The target is a GntR family transcriptional regulator from Anaerococcus.

Target sequence: MNFKVLDKKSKEKTKEYVIRNMVYNIEFLNLEPGEKISENQISELLNLSRTPVREAFTSLRANLLIDVKPQIGTFISYFDIDMSKELLFFRSSLEEKAVIEVCKKDCLDNLEVFKKIIEKEKILHSSKEFEELLALDNKFHNLIFEELGYRKIPSIIENNTSYLVRMRILRLKANIREKNYIDEHEKILQFIINKDAENASKILKNHINELVDDMNELSEKYPDYFKSYN

Starting minibinder sequence: MTFSEIFQILQALSPEEQREYFIEYVSELVERGDQEGISFFSKASSRAAELLGDEVNAEKMFDFHVAFKKDGPKMTKEELKEMARRYLG

Modelled complex:
């Protein structure tokens, strides 16, 4: 187990600290799909009592990050292509609607922020700074909602799609798309600037759903991570 | 210096003091020619500031990190120190 213990934030509740540690280690594949874990193991790793850890496990299960098999144990969730399609439908439907509405605006409030995100992605891609690249990708997509003044929707999406982050990280590590997703960010922004709602929403939908095709390739490289092989 | 040490240092500082500390420590790393240290410290400091809720500083530190990764190895010591002051000053 390659578990990284994070520093506790000021005034962070113990349950939230456990969740943040678990989500980080699951998303970055330090806890691998199919790996068996226990409340005791996590309590020892974090030097915490079992109560906040148990409470955190309830939240992790609700977010599809762990599976509890009665009388057998608790396991990190496998990658499931059908479940991923459903979560991507959730995400892409919201972002497609948002980008259509952004195209109706006279101008972008955050045009320079969009451009800076893409510039940073180009610079950091060659250095394989995957955490930073994931954060920049998240900022790009979230900024579409922020253009509409929607600050809650990004967190709702994030909290309900943590399951997908593992595959996004694995895709980056495997270099399946190289810099294609950055080129797609540029195209999306250009369609938004040109107020081309139809093409902006179409390319955004395709961009988000590319993960499904990439999962098929990833399942050949990492069959042990996928539900269909386990 | 580890991420935990950086986090502890920044946690004890006001946002303005964090920027001053960043400039001073980067300047020390520049004088030592510690390119890997500059790369690590700038990224780690940005992450630490973000966790502390100091979003403005986190962005400034990250922007310095990106600028360093782009052109930093080609810069003179004085140019690197001036860049730190420009981004964090």
């Amino acid at each position: 187990m390659n578990f990284k213990v994070l520093d506790k934030k000021s005034k962070e509740k113990t349950k939230e600290y456990v969740i943040r540690n678990m989500v980080y280690n699951i998303e970055f594949l330090n806890l691998e799909p199919g790996e068996k874990i226990s409340e005791n193991q996590i309590s020892e790793l974090l030097n915490l009592s079992r109560t906040p850890v148990r409470e955190a496990f309830t939240s992790l299960r609700a977010n599809l990050l762990i599976d509890v098999k009665p009388q057998i144990g608790t396991f990190i969730s496998y990658f499931d292509i059908d479940m991923s399609k459903e979560l991507l439908f959730f995400r892409s439907s919201l972002e497609e609607k948002a980008v259509i509405e952004v195209c109706k605006k006279d101008c972008l409030d955050n045009l320079e922020v969009f451009k800076k995100i893409i510039e940073k992605e180009k610079i950091l891609h060659s250095s394989k700074e995957f955490e930073e690249l994931l954060a920049l990708d998240n900022k790009f997509h979230n900024l579409i909602f922020e253009e509409l003044g929607y600050r809650k929707i990004p967190s709702i999406i994030e909290n309900n799609t943590s399951y997908l982050v593992r595959m996004r990280i694995l895709r980056l590590k495997a270099n399946i798309r190289e810099k294609n997703y950055i080129d797609e960010h540029e195209k999306i922004l250009q369609f938004i600037i040109n107020k081309d709602a139809e093409n902006a929403s179409k390319i955004l939908k395709n961009h988000i759903n590319e993960l499904v095709d990439d999962m098929n390739e990833l399942s050949e490289k990492y069959p042990d991570y996928f539900k269909s092989y386990n | 210096m580890t991420f935990s040490e950086i986090f502890q240092i920044l946690q004890a500082l006001s946002p303005e003091e964090q920027r001053e500390y960043f400039i001073e420590y980067v300047s020390e790393l520049v004088e030592r020619g510690d390119q890997e240290g500059i790369s690590f410290f700038s990224k780690a400091s940005s992450r630490a500031a973000e966790l502390l809720g100091d979003e403005v500083n986190a962005e400034k530190m990250f922007d310095f990190h990106v600028a360093f990764k782009k052109d930093g190895p080609k810069m003179t010591k004085e140019e690197l120190k001036e860049m730190a002051r420009r981004y964090l000053g």

All structures here are computed, and every verdict on binding comes from a prediction about the interface, not from a measurement.

Is predicted binding to the target preserved when the binder's Lys69 changes to Arg?

Yes, it is essentially preserved. Lys69, on binder helix 4, rests against the target's Leu124 and forms a salt bridge with its Glu129. Arginine, also long and positively charged, does the same. The starting design remains the template, meaning the best design so far, from which each candidate is made and against which it is judged.

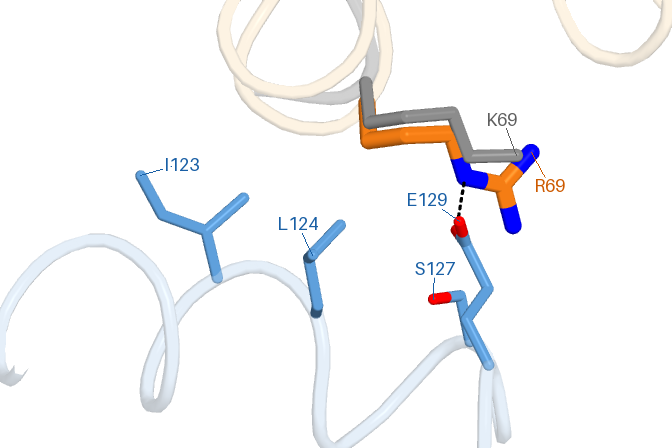
Lys69 to Arg near target Ile123, Leu124, Ser127 and Glu129, with the old side chain gray, the new one orange and the target's residues blue. Dashes in these pictures mark polar contacts in a single prediction; the text goes by what most predictions agree on, which may be fewer bonds.

What is the expected effect on affinity of changing the binder's Val66 to Ser?

A large decrease. Val66, on helix 4, nestles against the target's Lys120, Ile123 and Leu124. With serine, the binder cannot be placed reliably on the target. A small polar side chain is probably a poor cover for this largely nonpolar patch.

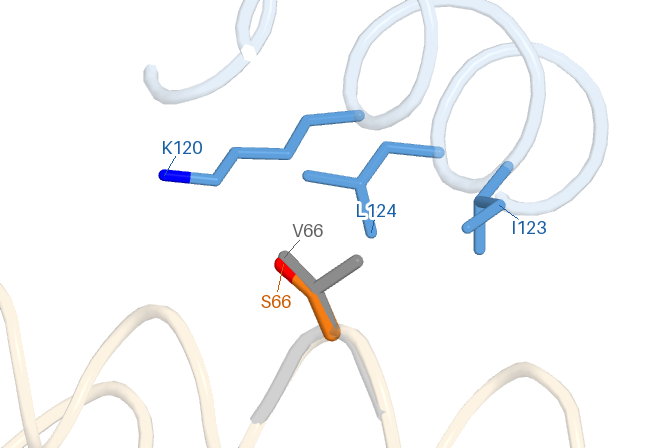
Val66 to Ser, overlaid on the template's pose, with target Lys120, Ile123 and Leu124.

True or false: the template and a candidate changing Arg47 to Lys are predicted to bind about equally?

False; the candidate is predicted to bind better. Arg47, on binder helix 3, forms a salt bridge with the target's Glu132, whereas lysine pairs with both Glu131 and Glu132. The charge is the same, so the gain plausibly comes from where it sits between the acids. This candidate becomes the template.

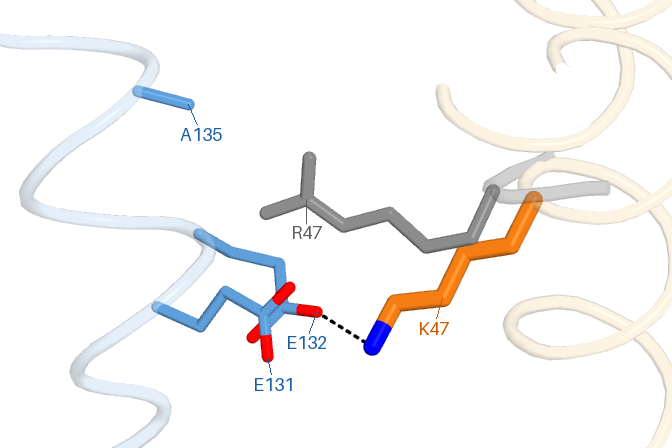
Arg47 to Lys beside target Glu131, Glu132 and Ala135.

How would you characterise the modelled outcome of changing the binder's Asp63 to His?

Predicted binding is severely impaired. Asp63, on helix 4, makes a salt bridge with the target's Lys120, and the histidine candidate yields no trustworthy bound arrangement. Histidine is bulkier and mostly neutral, so the loss of that charge pairing is a likely cause.

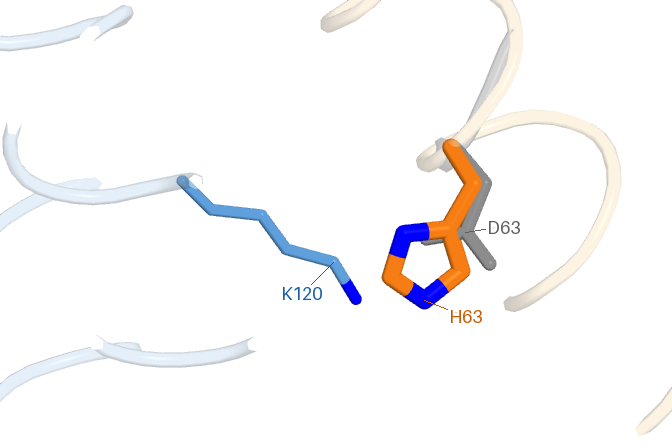
Asp63 to His, superimposed on the template's pose, with target Lys120.

Does predicted binding hold up when the binder's Lys47 changes to Tyr?

No, it is sharply reduced. The salt bridges to the target's Glu131 and Glu132 disappear, and tyrosine only grazes the target's Arg20. An uncharged aromatic ring appears to be no substitute for a positive charge beside these neighbouring acids.

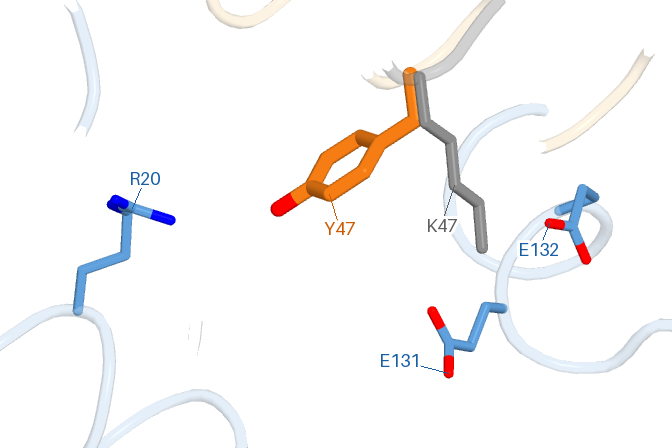
Lys47 to Tyr with target Arg20, Glu131 and Glu132.

What shift in affinity is expected from changing the binder's Lys69 to Thr?

None to speak of. In the current template, Lys69 leans on the target's Leu124 without showing its earlier salt bridge. The shorter threonine keeps that contact and also meets the target's Ile123. A positive charge seems dispensable here, but with no gain, the template keeps lysine.

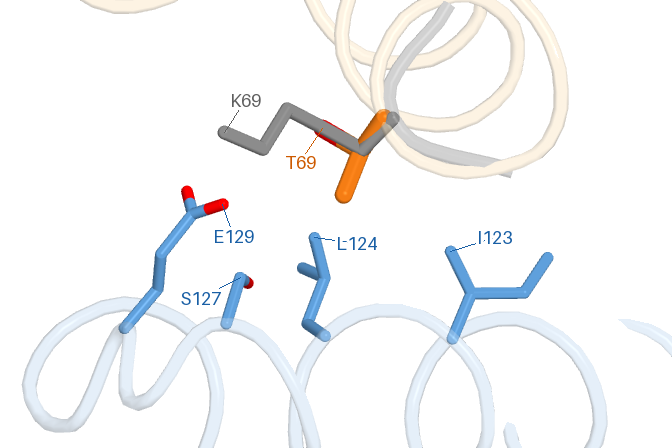
Lys69 to Thr near target Ile123, Leu124, Ser127 and Glu129.

True or false: changing the binder's Ser4 to His leaves predicted binding about the same?

False; modelled binding improves. Ser4, on helix 1, hydrogen-bonds to the target's loop residue Asp7 in the starting design but only brushes it in the template. Histidine makes that hydrogen bond, perhaps because its longer side chain reaches the carboxylate more easily. His4 joins Lys47 in the template.

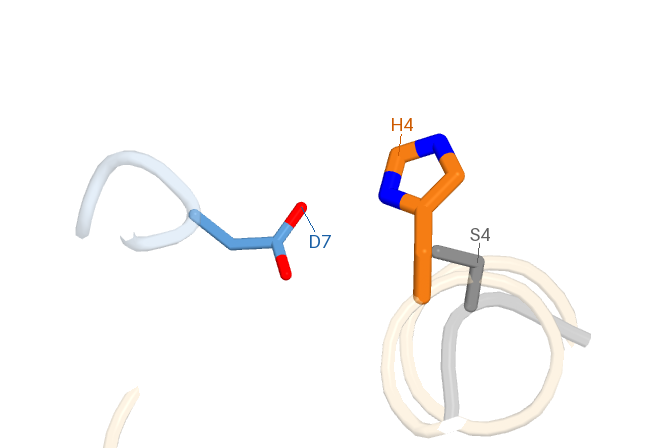
Ser4 to His next to target Asp7.

How would you describe the computed outcome of changing the binder's Lys70 to Arg?

Predicted binding is about unchanged. At this helix 4 position, either residue forms a salt bridge with the target's Glu119 and lies against its Ile123. Both offer a hydrocarbon stem and a positive tip, which may explain the tie. Lys70 stays.

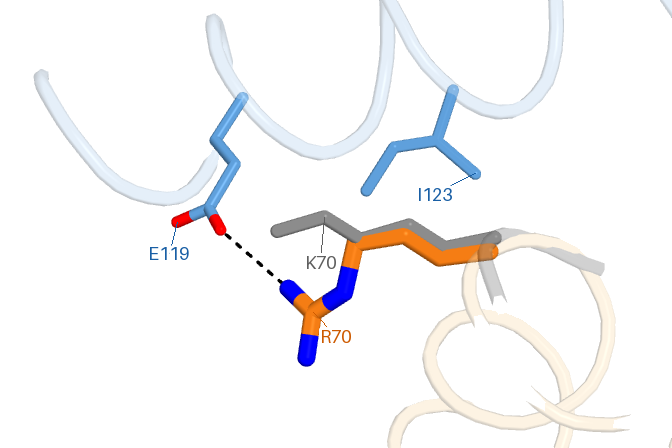
Lys70 to Arg alongside target Glu119 and Ile123.

Is modelled binding preserved in a candidate that changes Lys47 to Glu?

No, it is greatly reduced. Where lysine bridges the target's Glu131 and Glu132, glutamate would bring yet another negative charge. Repulsion is the natural inference, although the predicted complex is too uncertain to show the new contacts.

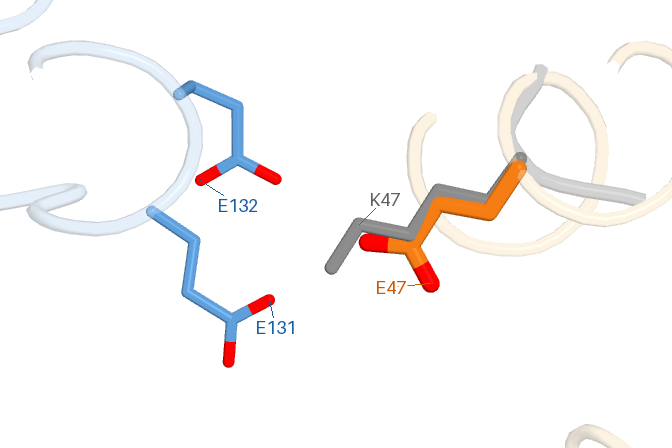
Lys47 to Glu with target Glu131 and Glu132.

What is expected to happen to affinity when the binder's Val66 changes to Gln?

It falls steeply. Valine's fit against the target's Lys120, Ile123 and Leu124 gives way to a complex with no dependable geometry. Glutamine is longer than serine but also polar, which suggests that extra reach cannot replace a compact hydrophobic surface.

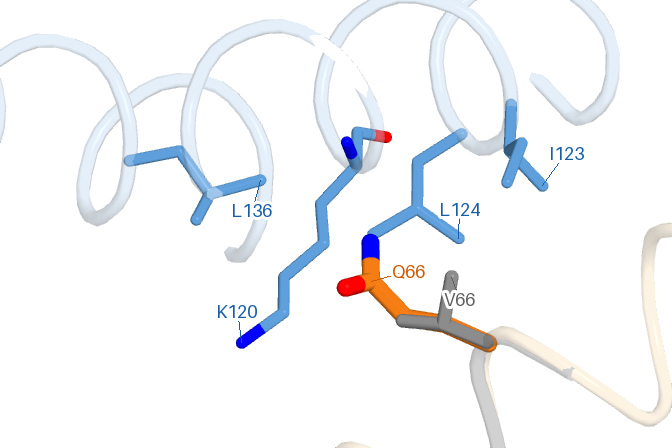
Val66 to Gln, laid onto the template's pose, with target Lys120, Ile123, Leu124 and Leu136.

True or false: a candidate changing Val66 to Leu is expected to bind about as well as the template?

False; it is predicted to bind far worse. Leucine is hydrophobic too, yet no convincing placement emerges to replace valine's contacts with the target's Lys120, Ile123 and Leu124. Shape therefore seems to matter: leucine is longer and branches farther from the backbone, so it may crowd the facing helix.

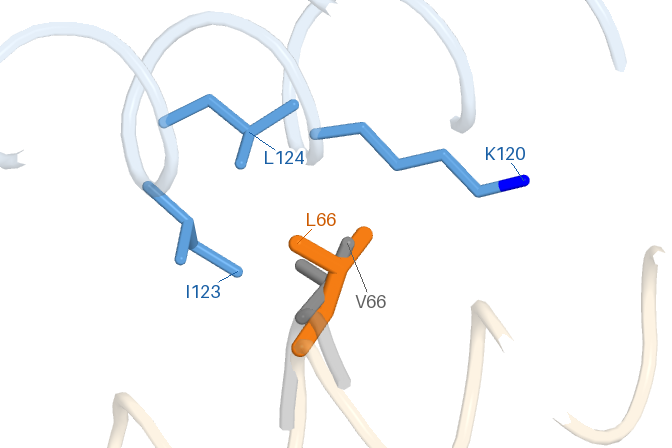
Val66 to Leu beside target Lys120, Ile123 and Leu124.

How would you characterise the modelled outcome of changing the binder's Phe3 to Glu?

Predicted binding is improved. Phe3, on helix 1, lies against the target's Asp7, while glutamate forms a salt bridge with the target's Lys4. Elsewhere, binder Leu51 gains contact with Asp7, and binder Lys47 ends up near the similarly charged Lys4. The new pairing and packing apparently outweigh any repulsion. The template now carries Glu3, His4 and Lys47.

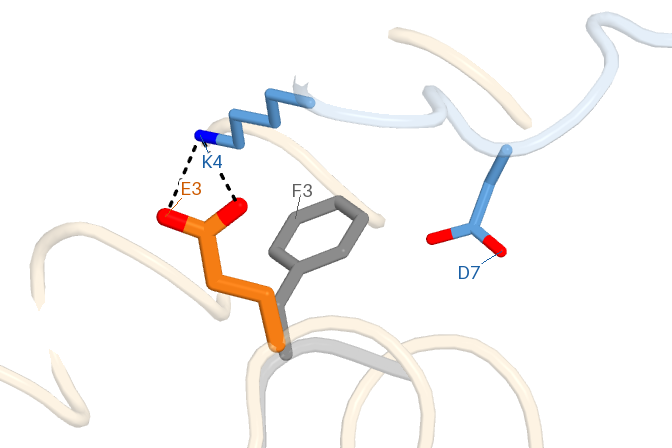
Phe3 to Glu near target Lys4 and Asp7.

Is predicted binding maintained when the binder's Val66 changes to Phe?

No, it is much reduced. The ring still touches the target's Lys120 and Ile123, but trades Leu124 for Glu119. The binder's nearby Phe62 also loses its contact with target Leu136. The larger side chain seems to fit valine's place poorly and to disturb the packing next door.

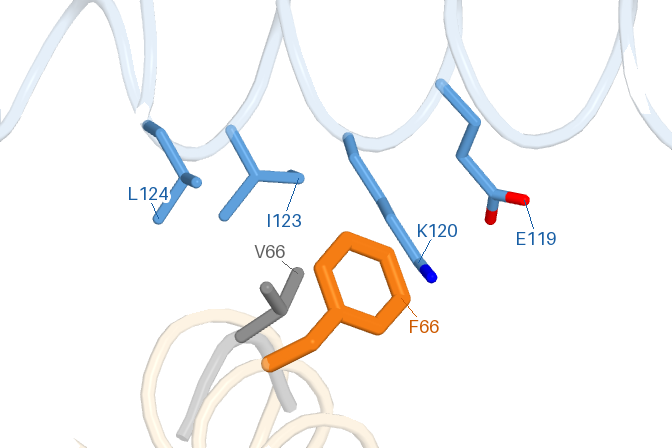
Val66 to Phe among target Glu119, Lys120, Ile123 and Leu124.

What is the expected effect on affinity of changing Lys47 to Arg in the present template?

Hardly any. Restored arginine now bridges both Glu131 and Glu132 of the target, presses against Glu131 and, like lysine, sits near target Lys4. Meanwhile, binder Lys43 loses its salt bridge to Glu132. Lysine's earlier advantage may thus reflect reaching both acids, which arginine also manages in this setting. The template keeps Lys47.

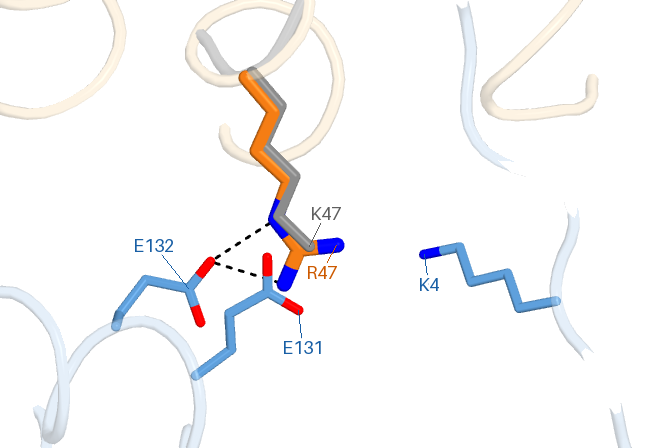
Lys47 to Arg with target Lys4, Glu131 and Glu132.

True or false: the template and a candidate changing Glu3 to Asp have about equal predicted affinity?

True, about equal. The shorter acid keeps the salt bridge with the target's Lys4, suggesting that charge matters more than length here. Binder Lys47 is no longer close to Lys4, but that brings no evident benefit, and Glu3 stays.

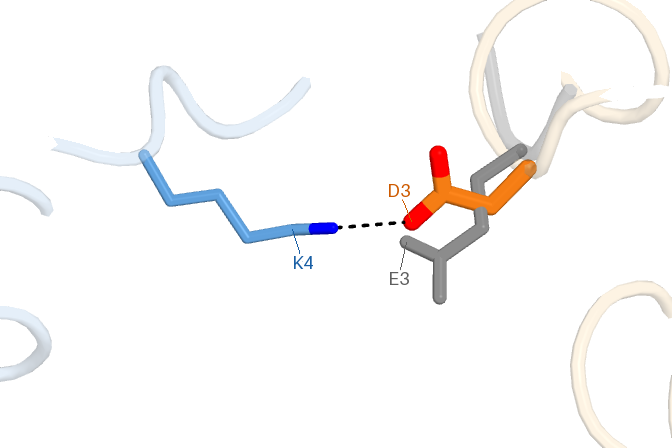
Glu3 to Asp next to target Lys4.

How would you describe the computed outcome of changing the binder's Phe62 to Val?

Predicted binding is impaired. From helix 4, the phenylalanine ring spans the target's Leu124, Glu132 and Leu136. Valine reaches none of them and merely skims target Lys120. Though nonpolar, it is probably too small to fill the space the ring leaves.

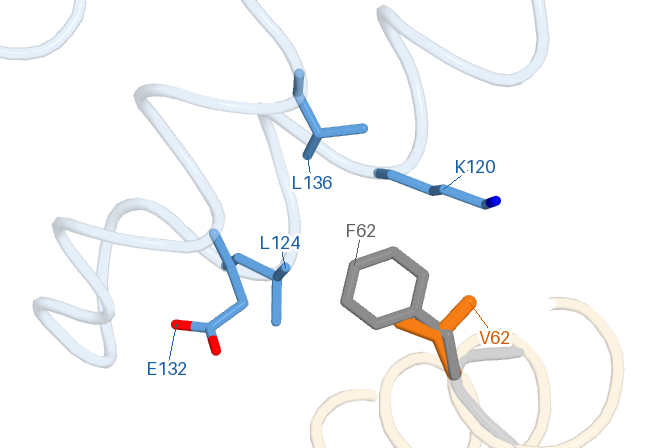
Phe62 to Val with target Lys120, Leu124, Glu132 and Leu136.

Is modelled binding preserved when the binder's Ala84 changes to Leu?

Yes, essentially. Position 84 lies on helix 5, where neither residue makes a consistent contact with the target. The added hydrophobic bulk presumably has nothing on the target to engage, and the template keeps alanine.

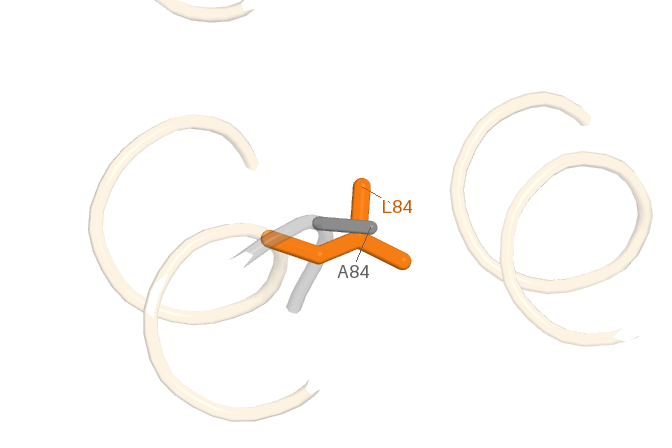
Ala84 to Leu, with no target residue close enough to be drawn.

What shift in affinity is expected from changing the binder's Phe7 to His?

None of note. On helix 1, both rings rest against the target's Asp7. The contact seems to accept either flat side chain, and histidine's polar atoms add no evident interaction. The change is not carried forward.

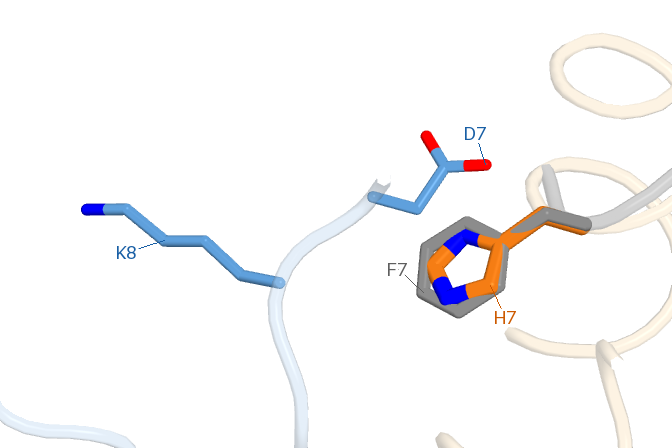
Phe7 to His beside target Asp7 and Lys8.

The best design overall combines Phe3 to Glu, Ser4 to His and Arg47 to Lys. It is predicted to bind far better than the starting design, and its interface is modelled with confidence.

Final sequence: MTEHEIFQILQALSPEEQREYFIEYVSELVERGDQEGISFFSKASSKAAELLGDEVNAEKMFDFHVAFKKDGPKMTKEELKEMARRYLG

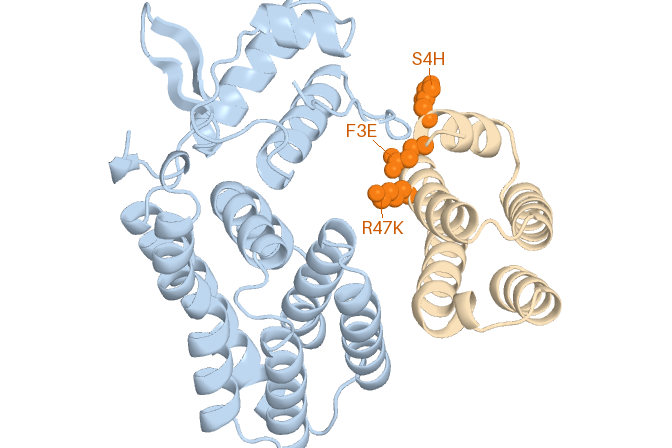
The whole final complex, with the target pale blue, the binder pale orange and the side chains that differ from the start as orange spheres.

The predictions favor a binder whose helix 4 fits closely against the target's Lys120, Ile123, Leu124 and Leu136. Binder position 66 wants compact, nonpolar valine, since serine, glutamine, leucine and phenylalanine all fare far worse. Position 62 prefers the broad ring of phenylalanine to valine, and position 63 does far better with aspartate facing target Lys120 than with histidine.

Around this core, the predictions favor complementary charges and hydrogen bonds. Binder position 47 needs a positive side chain, ideally reaching both Glu131 and Glu132 of the target. On helix 1, an acid at position 3 pairs with target Lys4, and histidine at position 4 hydrogen-bonds to target Asp7. Binder Lys43 and His65 engage target Glu129, and binder Leu51 and Leu52 hydrogen-bond to target Ser10, but no candidate tests their importance.

Binder positions 7, 69 and 70 tolerate the replacements tried, as does position 84 outside the interface. The changes to avoid, by these predictions, are altering the size or polarity of Val66, shrinking Phe62, giving up the acid at position 63, and removing or reversing the positive charge at position 47.